# Editing a minibinder against a DUF305 protein

The target is a DUF305 domain-containing protein from Stenomitos frigidus.

Target sequence: MHHSMPMSQDAIKSMMMSMDLGAADDQFDQRFLNAMIPHHEGAVVMAQDALKKSKRPEIQALARDIIRSQEAEIKQMKQWQQAWYKQ

Starting binder: DEDEEEREERRERRRAAMLEISQGIEQLAQMMRENRRRRREVLREMAHGDGSEEARRRRRRKMRQVAQGWAPLVPLFLHILRMMEELDEDDDDD

The predicted pose of the binder on its target:
Amino acid sequence: MHHSMPMSQDAIKSMMMSMDLGAADDQFDQRFLNAMIPHHEGAVVMAQDALKKSKRPEIQALARDIIRSQEAEIKQMKQWQQAWYKQ
Amino acid sequence: DEDEEEREERRERRRAAMLEISQGIEQLAQMMRENRRRRREVLREMAHGDGSEEARRRRRRKMRQVAQGWAPLVPLFLHILRMMEELDEDDDDD
Repeated sequence: MHHSMPMSQDAIKSMMMSMDLGAADDQFDQRFLNAMIPHHEGAVVMAQDALKKSKRPEIQALARDIIRSQEAEIKQMKQWQQAWYKQ
Repeated sequence: DEDEEEREERRERRRAAMLEISQGIEQLAQMMRENRRRRREVLREMAHGDGSEEARRRRRRKMRQVAQGWAPLVPLFLHILRMMEELDEDDDDD
């Protein structure tokens, strides 16, 4: 039986397609941040759900590692976004 | 003999599933470590880079590598979760 998941297959596919960053032009860094932040936020939601629902310590440890690393990267990317493109 | 053969086949399937789960967890952990390393490199270059066009092109290539390295994270984690759910169902049936 499938446990409740926060992400659908369509959301996963959309995240994967948003990772196509296109050409290395003047807007590449902005596209990188615009794509990577939602991807990381989705990964955090998925891992939080797994942490609540899994009884296996290995999955719980992996989920905690995902949350910690992804949240650190989200914070950094949002700081870059504000510094470079706040206007 | 037939019942024992079925029990041995079930034990082997369980061992194979646990091995696959362990390999998946290690693969995901390796991917996360590699991506953390790449991210640290990008951060270092942003703090100490000279702003030349060459430095900006190098940073963009590394940013693309970071993005590409994270893209399979969700599918791999979901695959591991699915395998664990299947293993739990087998234990409940036994």

Every structure and outcome here is a computational prediction, and none comes from an experiment.

## Near the target's Phe28, Arg56 and Phe32

Round 1 makes Arg64→Tyr in the binder's second helix, and the modelled interface improves greatly. The arginine lay against the target's Phe28; the tyrosine keeps that contact and also reaches Leu21. An aromatic ring probably covers this hydrophobic patch better than a flexible, charged side chain. This design becomes the current lead.

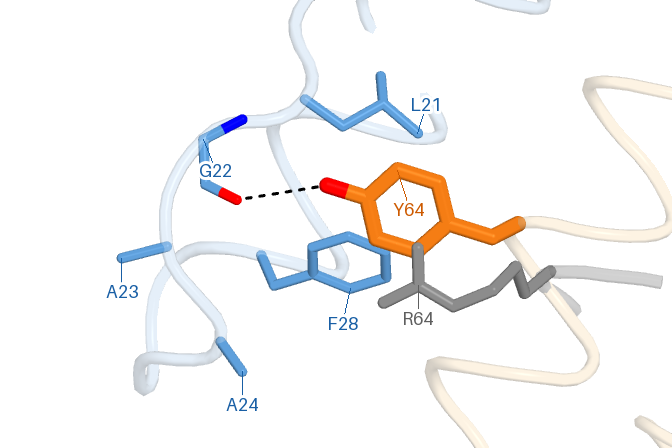
Arg64→Tyr beside the target's Leu21 and Phe28, with the old side chain gray, the new one orange and target residues blue. These views use one predicted model apiece and draw its polar contacts as dashes; a bond that most other predictions lack is treated as absent in the text.

Met84→Ala, further along that helix, leaves the modelled interface about the same in round 2. Alanine still touches the target's Ile59 but gives up Arg56, which the binder's Leu87 now meets. The long side chain seems dispensable, though without a gain the edit is dropped.

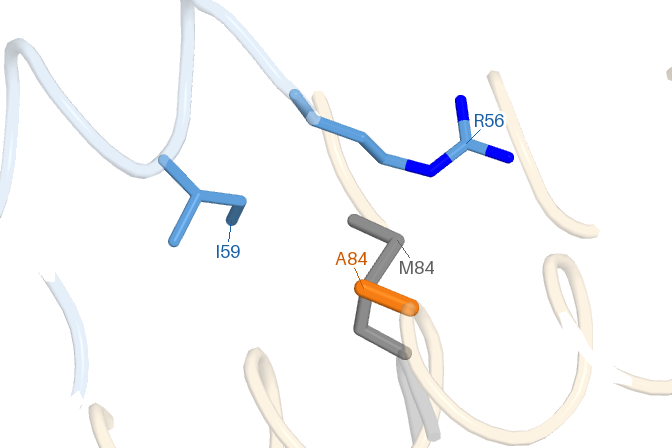
Met84→Ala with the target's Arg56 and Ile59.

With Ala29→Lys/Arg39→Leu, both in the first helix, round 3 improves the modelled interface. Lys29 only grazes the target's Leu62, where alanine had no steady partner. Leu39 gives up arginine's salt bridge to the target's Glu73 and its contact with Gln76, but stays against Glu73 and gains Phe32 and Met77. Hydrophobic burial may be worth more here than the charge pair, although neither edit is tested alone. Both enter the current lead.

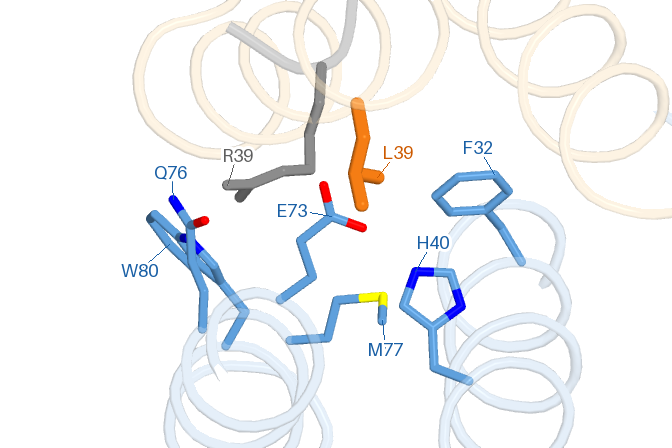
Arg39→Leu among the target's Phe32, Glu73, Gln76 and Met77.

Round 4 tries Val42→Phe/Gln68→Trp, one edit in each helix, and the modelled interface deteriorates sharply. Position 42 exchanges the target's Phe32 for Trp80, while Trp68 finds Met16 where glutamine had no steady contact. The binder's Leu39 also loses Phe32, and its Leu28 loses Ile66. The added bulk may unseat the first helix, and the pair is discarded.

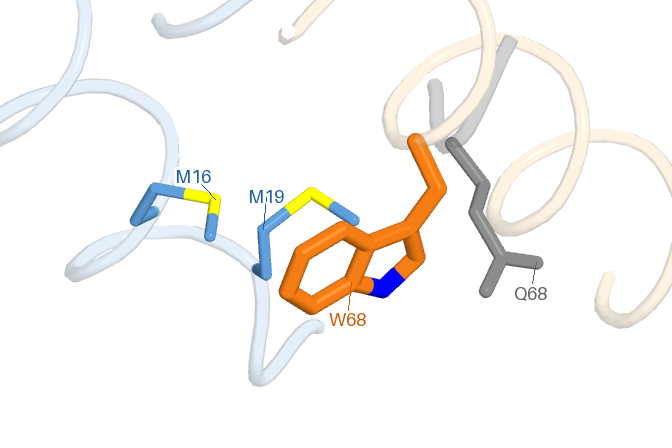
Gln68→Trp near the target's Met16 and Met19.

## Around the target's Leu62 and Ile66

In round 5, Arg36→Phe/Phe77→His, the modelled interface deteriorates badly. Arg36, on the first helix, only brushed the target's Ser69 and Glu73, whereas Phe77, on the second, filled a hydrophobic pocket of Met46, Ala50, Leu62, Ala63 and Ile66. The edited binder cannot be placed reliably, so its contacts are unknown. Polar histidine would plausibly suit that pocket poorly, but either edit could be responsible. Neither is kept.

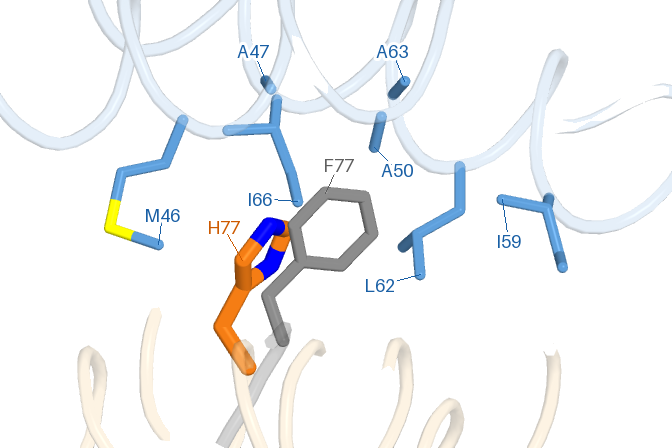
Phe77→His with the target's Met46, Ala50, Leu62 and Ile66.

Leu28→Ile/Phe77→Ala follows in round 6, with another large deterioration. In the first helix, Ile28 holds the target's Leu62 but loses Ile66. Ala77 keeps no steady contact with the pocket, and the binder's Leu81 comes away from the target's Ile59. An emptied pocket is the likeliest cost, though the isoleucine may contribute. The current lead stands.

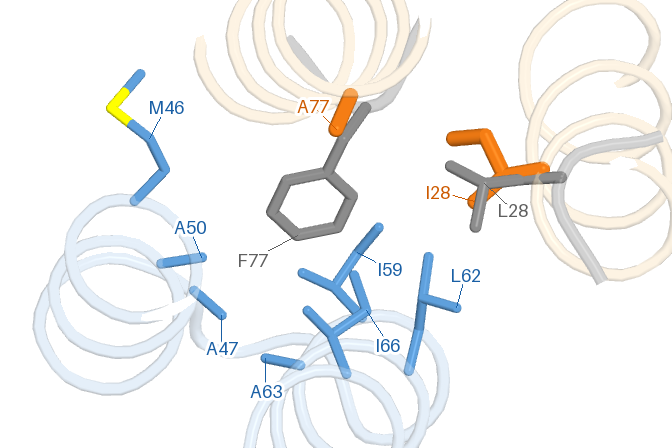
Leu28→Ile/Phe77→Ala around the target's Met46, Leu62 and Ile66.

Round 7 brings Ile25→Arg/Phe77→Tyr; the modelled interface deteriorates, though less severely. Tyrosine preserves the ring's pocket contacts and adds a hydrogen bond to the backbone of the target's Ile59. Arg25, in the first helix, leaves the target's Leu62 for Glu58, and the binder's Asp91 loses its salt bridge to Arg56. The new hydrogen bond may not repay the burial of a hydroxyl, or the lost isoleucine may matter more. Both edits are set aside.

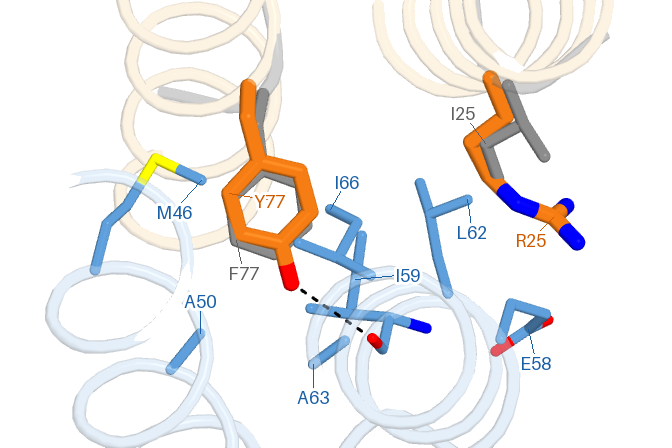
Ile25→Arg/Phe77→Tyr near the target's Glu58, Ile59 and Leu62.

## Along the binder's second helix

The modelled interface improves with Met63→Gln/Leu78→Ala in round 8. Glutamine retains methionine's contacts with the target's Phe28 and Phe32 and turns a simple contact with Asp29 into a hydrogen bond. Its amide seems well matched to an acid lying beside aromatic rings. Ala78 still touches the target's Met46, as leucine did. The credit cannot be divided, and both edits join the current lead.

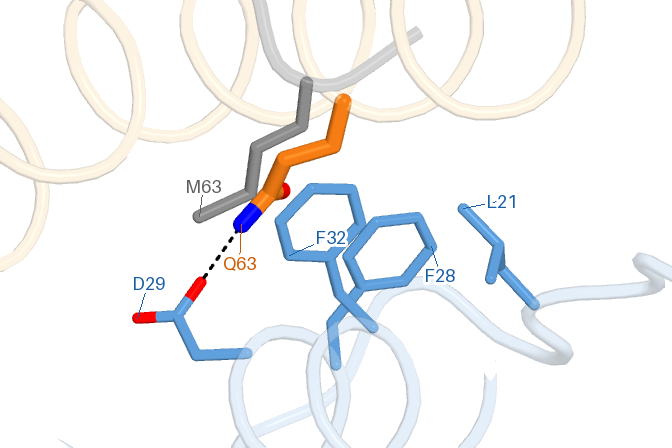
Met63→Gln with the target's Phe28, Asp29 and Phe32.

Round 9 tests Gln63→Phe/Ala71→Leu, and the modelled interface deteriorates steeply. Phe63 touches the target's Asp29 and Phe32 but loses Phe28 and cannot supply the hydrogen bond. Leu71 adds the target's Met19 to alanine's contact with Met15. Leaving an acid against a nonpolar ring is a plausible cause, though unproven in a double edit, and the pair is rejected.

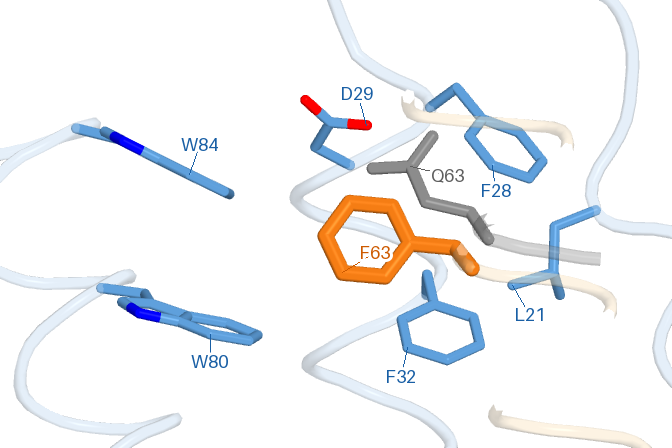
Gln63→Phe with the target's Phe28, Asp29 and Phe32.

Ala71→Phe/Pro75→Phe makes little difference to the modelled interface in round 10. Position 71 shifts from the target's Met15 to His39, while Phe75 has no steady partner where proline touched Met7 and Met15. The binder's Val74 also loses the target's Ala43 and Met46. The contacts do not explain why these losses cost so little. The current lead stays.

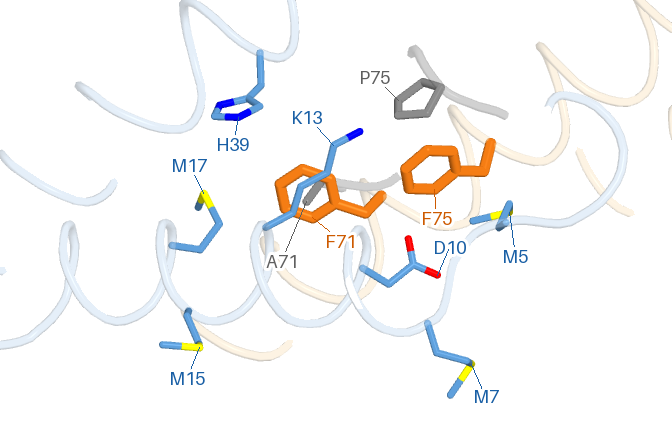
Ala71→Phe/Pro75→Phe near the target's Met7, Met15 and His39.

For round 11 the edits are Arg36→Phe/Leu87→Pro, and the modelled interface deteriorates heavily. Phe36 lies against the target's Glu73, as arginine did, but without a complementary charge. Pro87 loses leucine's faint contact with the target's Arg56. Proline lacks a backbone hydrogen-bond donor and may distort the second helix, which would fit the binder's Met84 losing Glu58 and its Phe77 losing Ala63. Phe36 could share the blame, and neither edit is retained.

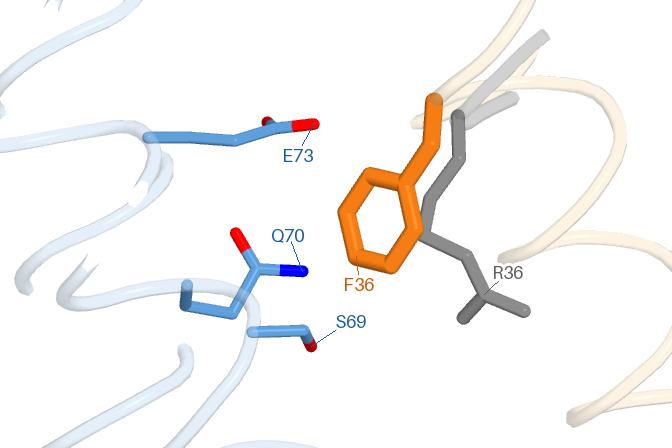
Arg36→Phe beside the target's Ser69, Gln70 and Glu73.

Round 12, Gln63→Asn/Phe77→Ile, also brings a large deterioration. Asparagine still touches the target's Phe28 and Phe32 but makes no hydrogen bond to Asp29, presumably because it is too short. Isoleucine reaches the target's Met46 and Ile66 while losing Ala47, Ala50, Leu62 and Ala63. Both edits preserve the general chemistry, which suggests that reach and shape matter at one or both sites. Both are dropped.

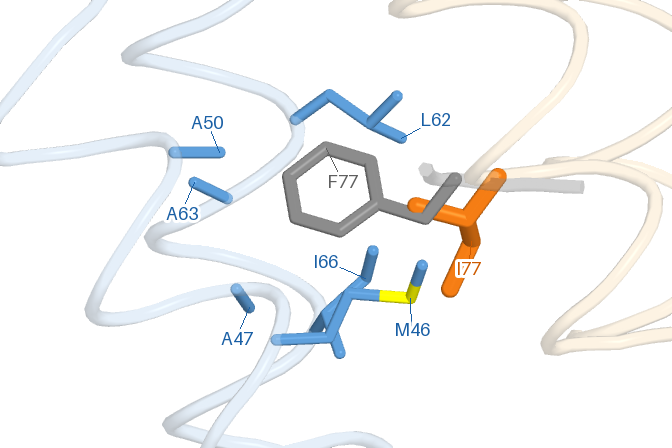
Phe77→Ile among the target's Met46, Ala50, Leu62 and Ile66.

Ala71→Gln alone leaves the modelled interface essentially unchanged in round 13. The glutamine gives up the target's Met15 and merely skims Met16. Taken with round 10, this suggests a tolerant position. Alanine stays.

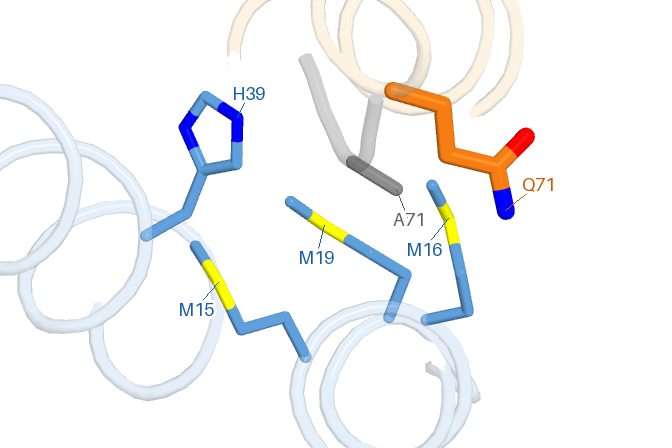
Ala71→Gln near the target's Met15, Met16 and Met19.

## Near the target's Trp80, His40 and Glu73

Round 14 puts Gln23→Ser/Met46→Tyr into the first helix, and the modelled interface holds about level. Neither residue at 23 has a steady target contact. Tyr46 abandons the target's Asp29, Phe32 and Leu33 for Trp80, and the binder's Val42 likewise moves from Phe32 to Trp80. One hydrophobic surface seems to be traded for another, and the current lead is unchanged.

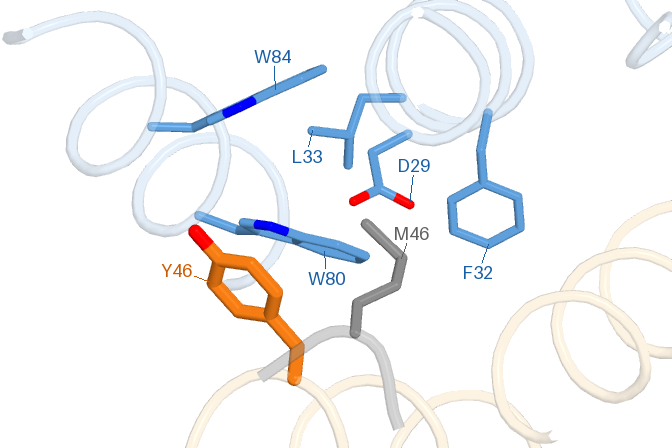
Met46→Tyr with the target's Asp29, Phe32, Leu33 and Trp80.

With Trp70→Gln/Asp91→Glu in the second helix, round 15 improves the modelled interface. Tryptophan touched the target's Met36, His39, His40 and Gln70, with a backbone hydrogen bond to His39. Glutamine loses His39 but stays against Met36 and hydrogen-bonds to the target's His40 and Gln70, so this partly polar site may prefer an amide to a large ring. Glu91 maintains aspartate's salt bridge to the target's Arg56, and its longer reach could also help. The pair is carried into the current lead.

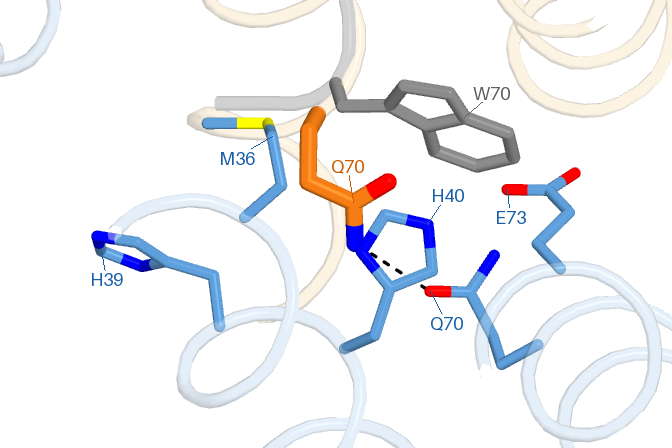
Trp70→Gln among the target's Met36, His39, His40 and Gln70.

Arg36→Tyr/Ala47→Phe, in the first helix, produces no appreciable change in round 16. Tyr36 keeps arginine's contact with the target's Glu73, and Phe47 rests on Trp80, which alanine scarcely reached. Unless the edits offset each other, position 36 can accept a ring and do without its charge, which shifts suspicion in rounds 5 and 11 toward His77 and Pro87. The edits are not adopted.

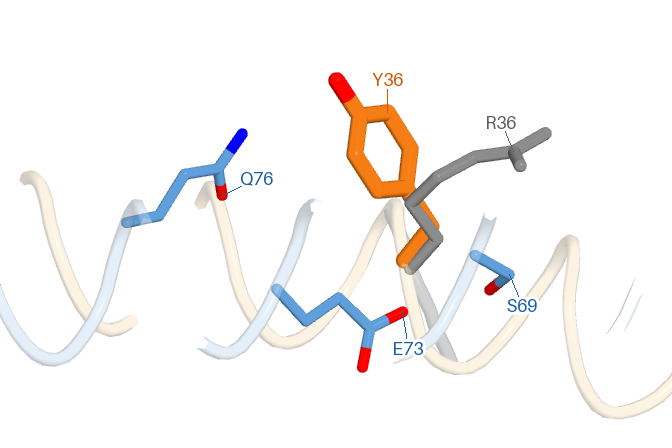
Arg36→Tyr beside the target's Ser69, Glu73 and Gln76.

## What this target wants

The best design overall comes from round 15 and carries Ala29→Lys/Arg39→Leu/Met63→Gln/Arg64→Tyr/Trp70→Gln/Leu78→Ala/Asp91→Glu. Its modelled interface is greatly improved over the start and is predicted with confidence.

Final binder: DEDEEEREERRERRRAAMLEISQGIEQLKQMMRENRRRLREVLREMAHGDGSEEARRRRRRKQYQVAQGQAPLVPLFAHILRMMEELDEDEDDD

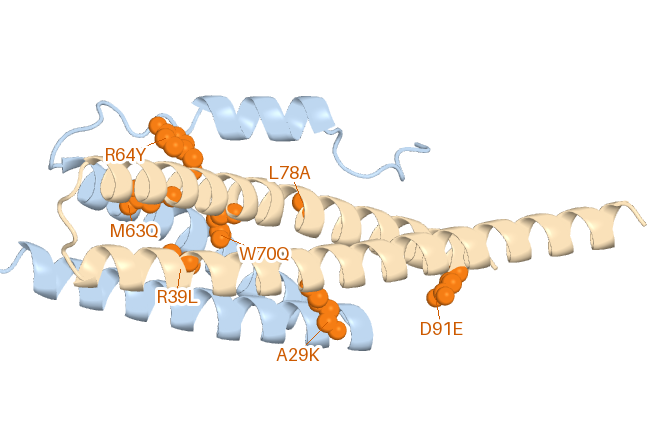
The whole final complex, with the target pale blue, the binder pale orange and side chains that differ from the start as orange spheres.

The predictions favor hydrophobic anchors on both binder helices. Tyr64, the only gain traced to a single edit, covers the target's Leu21 and Phe28, and in the final model also hydrogen-bonds to the Leu21 backbone. Phe77 fills the pocket between the target's Met46, Leu62 and Ile66; every design replacing it fares worse, although each carries a second edit. On the first helix, aliphatic side chains suit binder positions 25 and 28, against the target's Leu62, and 39 and 42, against its Phe32.

Where the target mixes polar and hydrophobic groups, the predictions favor glutamine: at binder position 63 for the target's Asp29, and at 70 for its His40 and Gln70. Acidic residues at binder positions 88 and 91 pair with the target's Arg56 throughout the final model's far end, while binder positions 71 and 84 appear forgiving.

The modelled losses argue against a smaller or more polar residue at binder position 77, a shorter amide or a nonpolar ring at 63, proline at 87, and large rings at 42 and 68 together. Extra aromatic contact with the target's Trp80 brings no predicted gain in any round that adds it.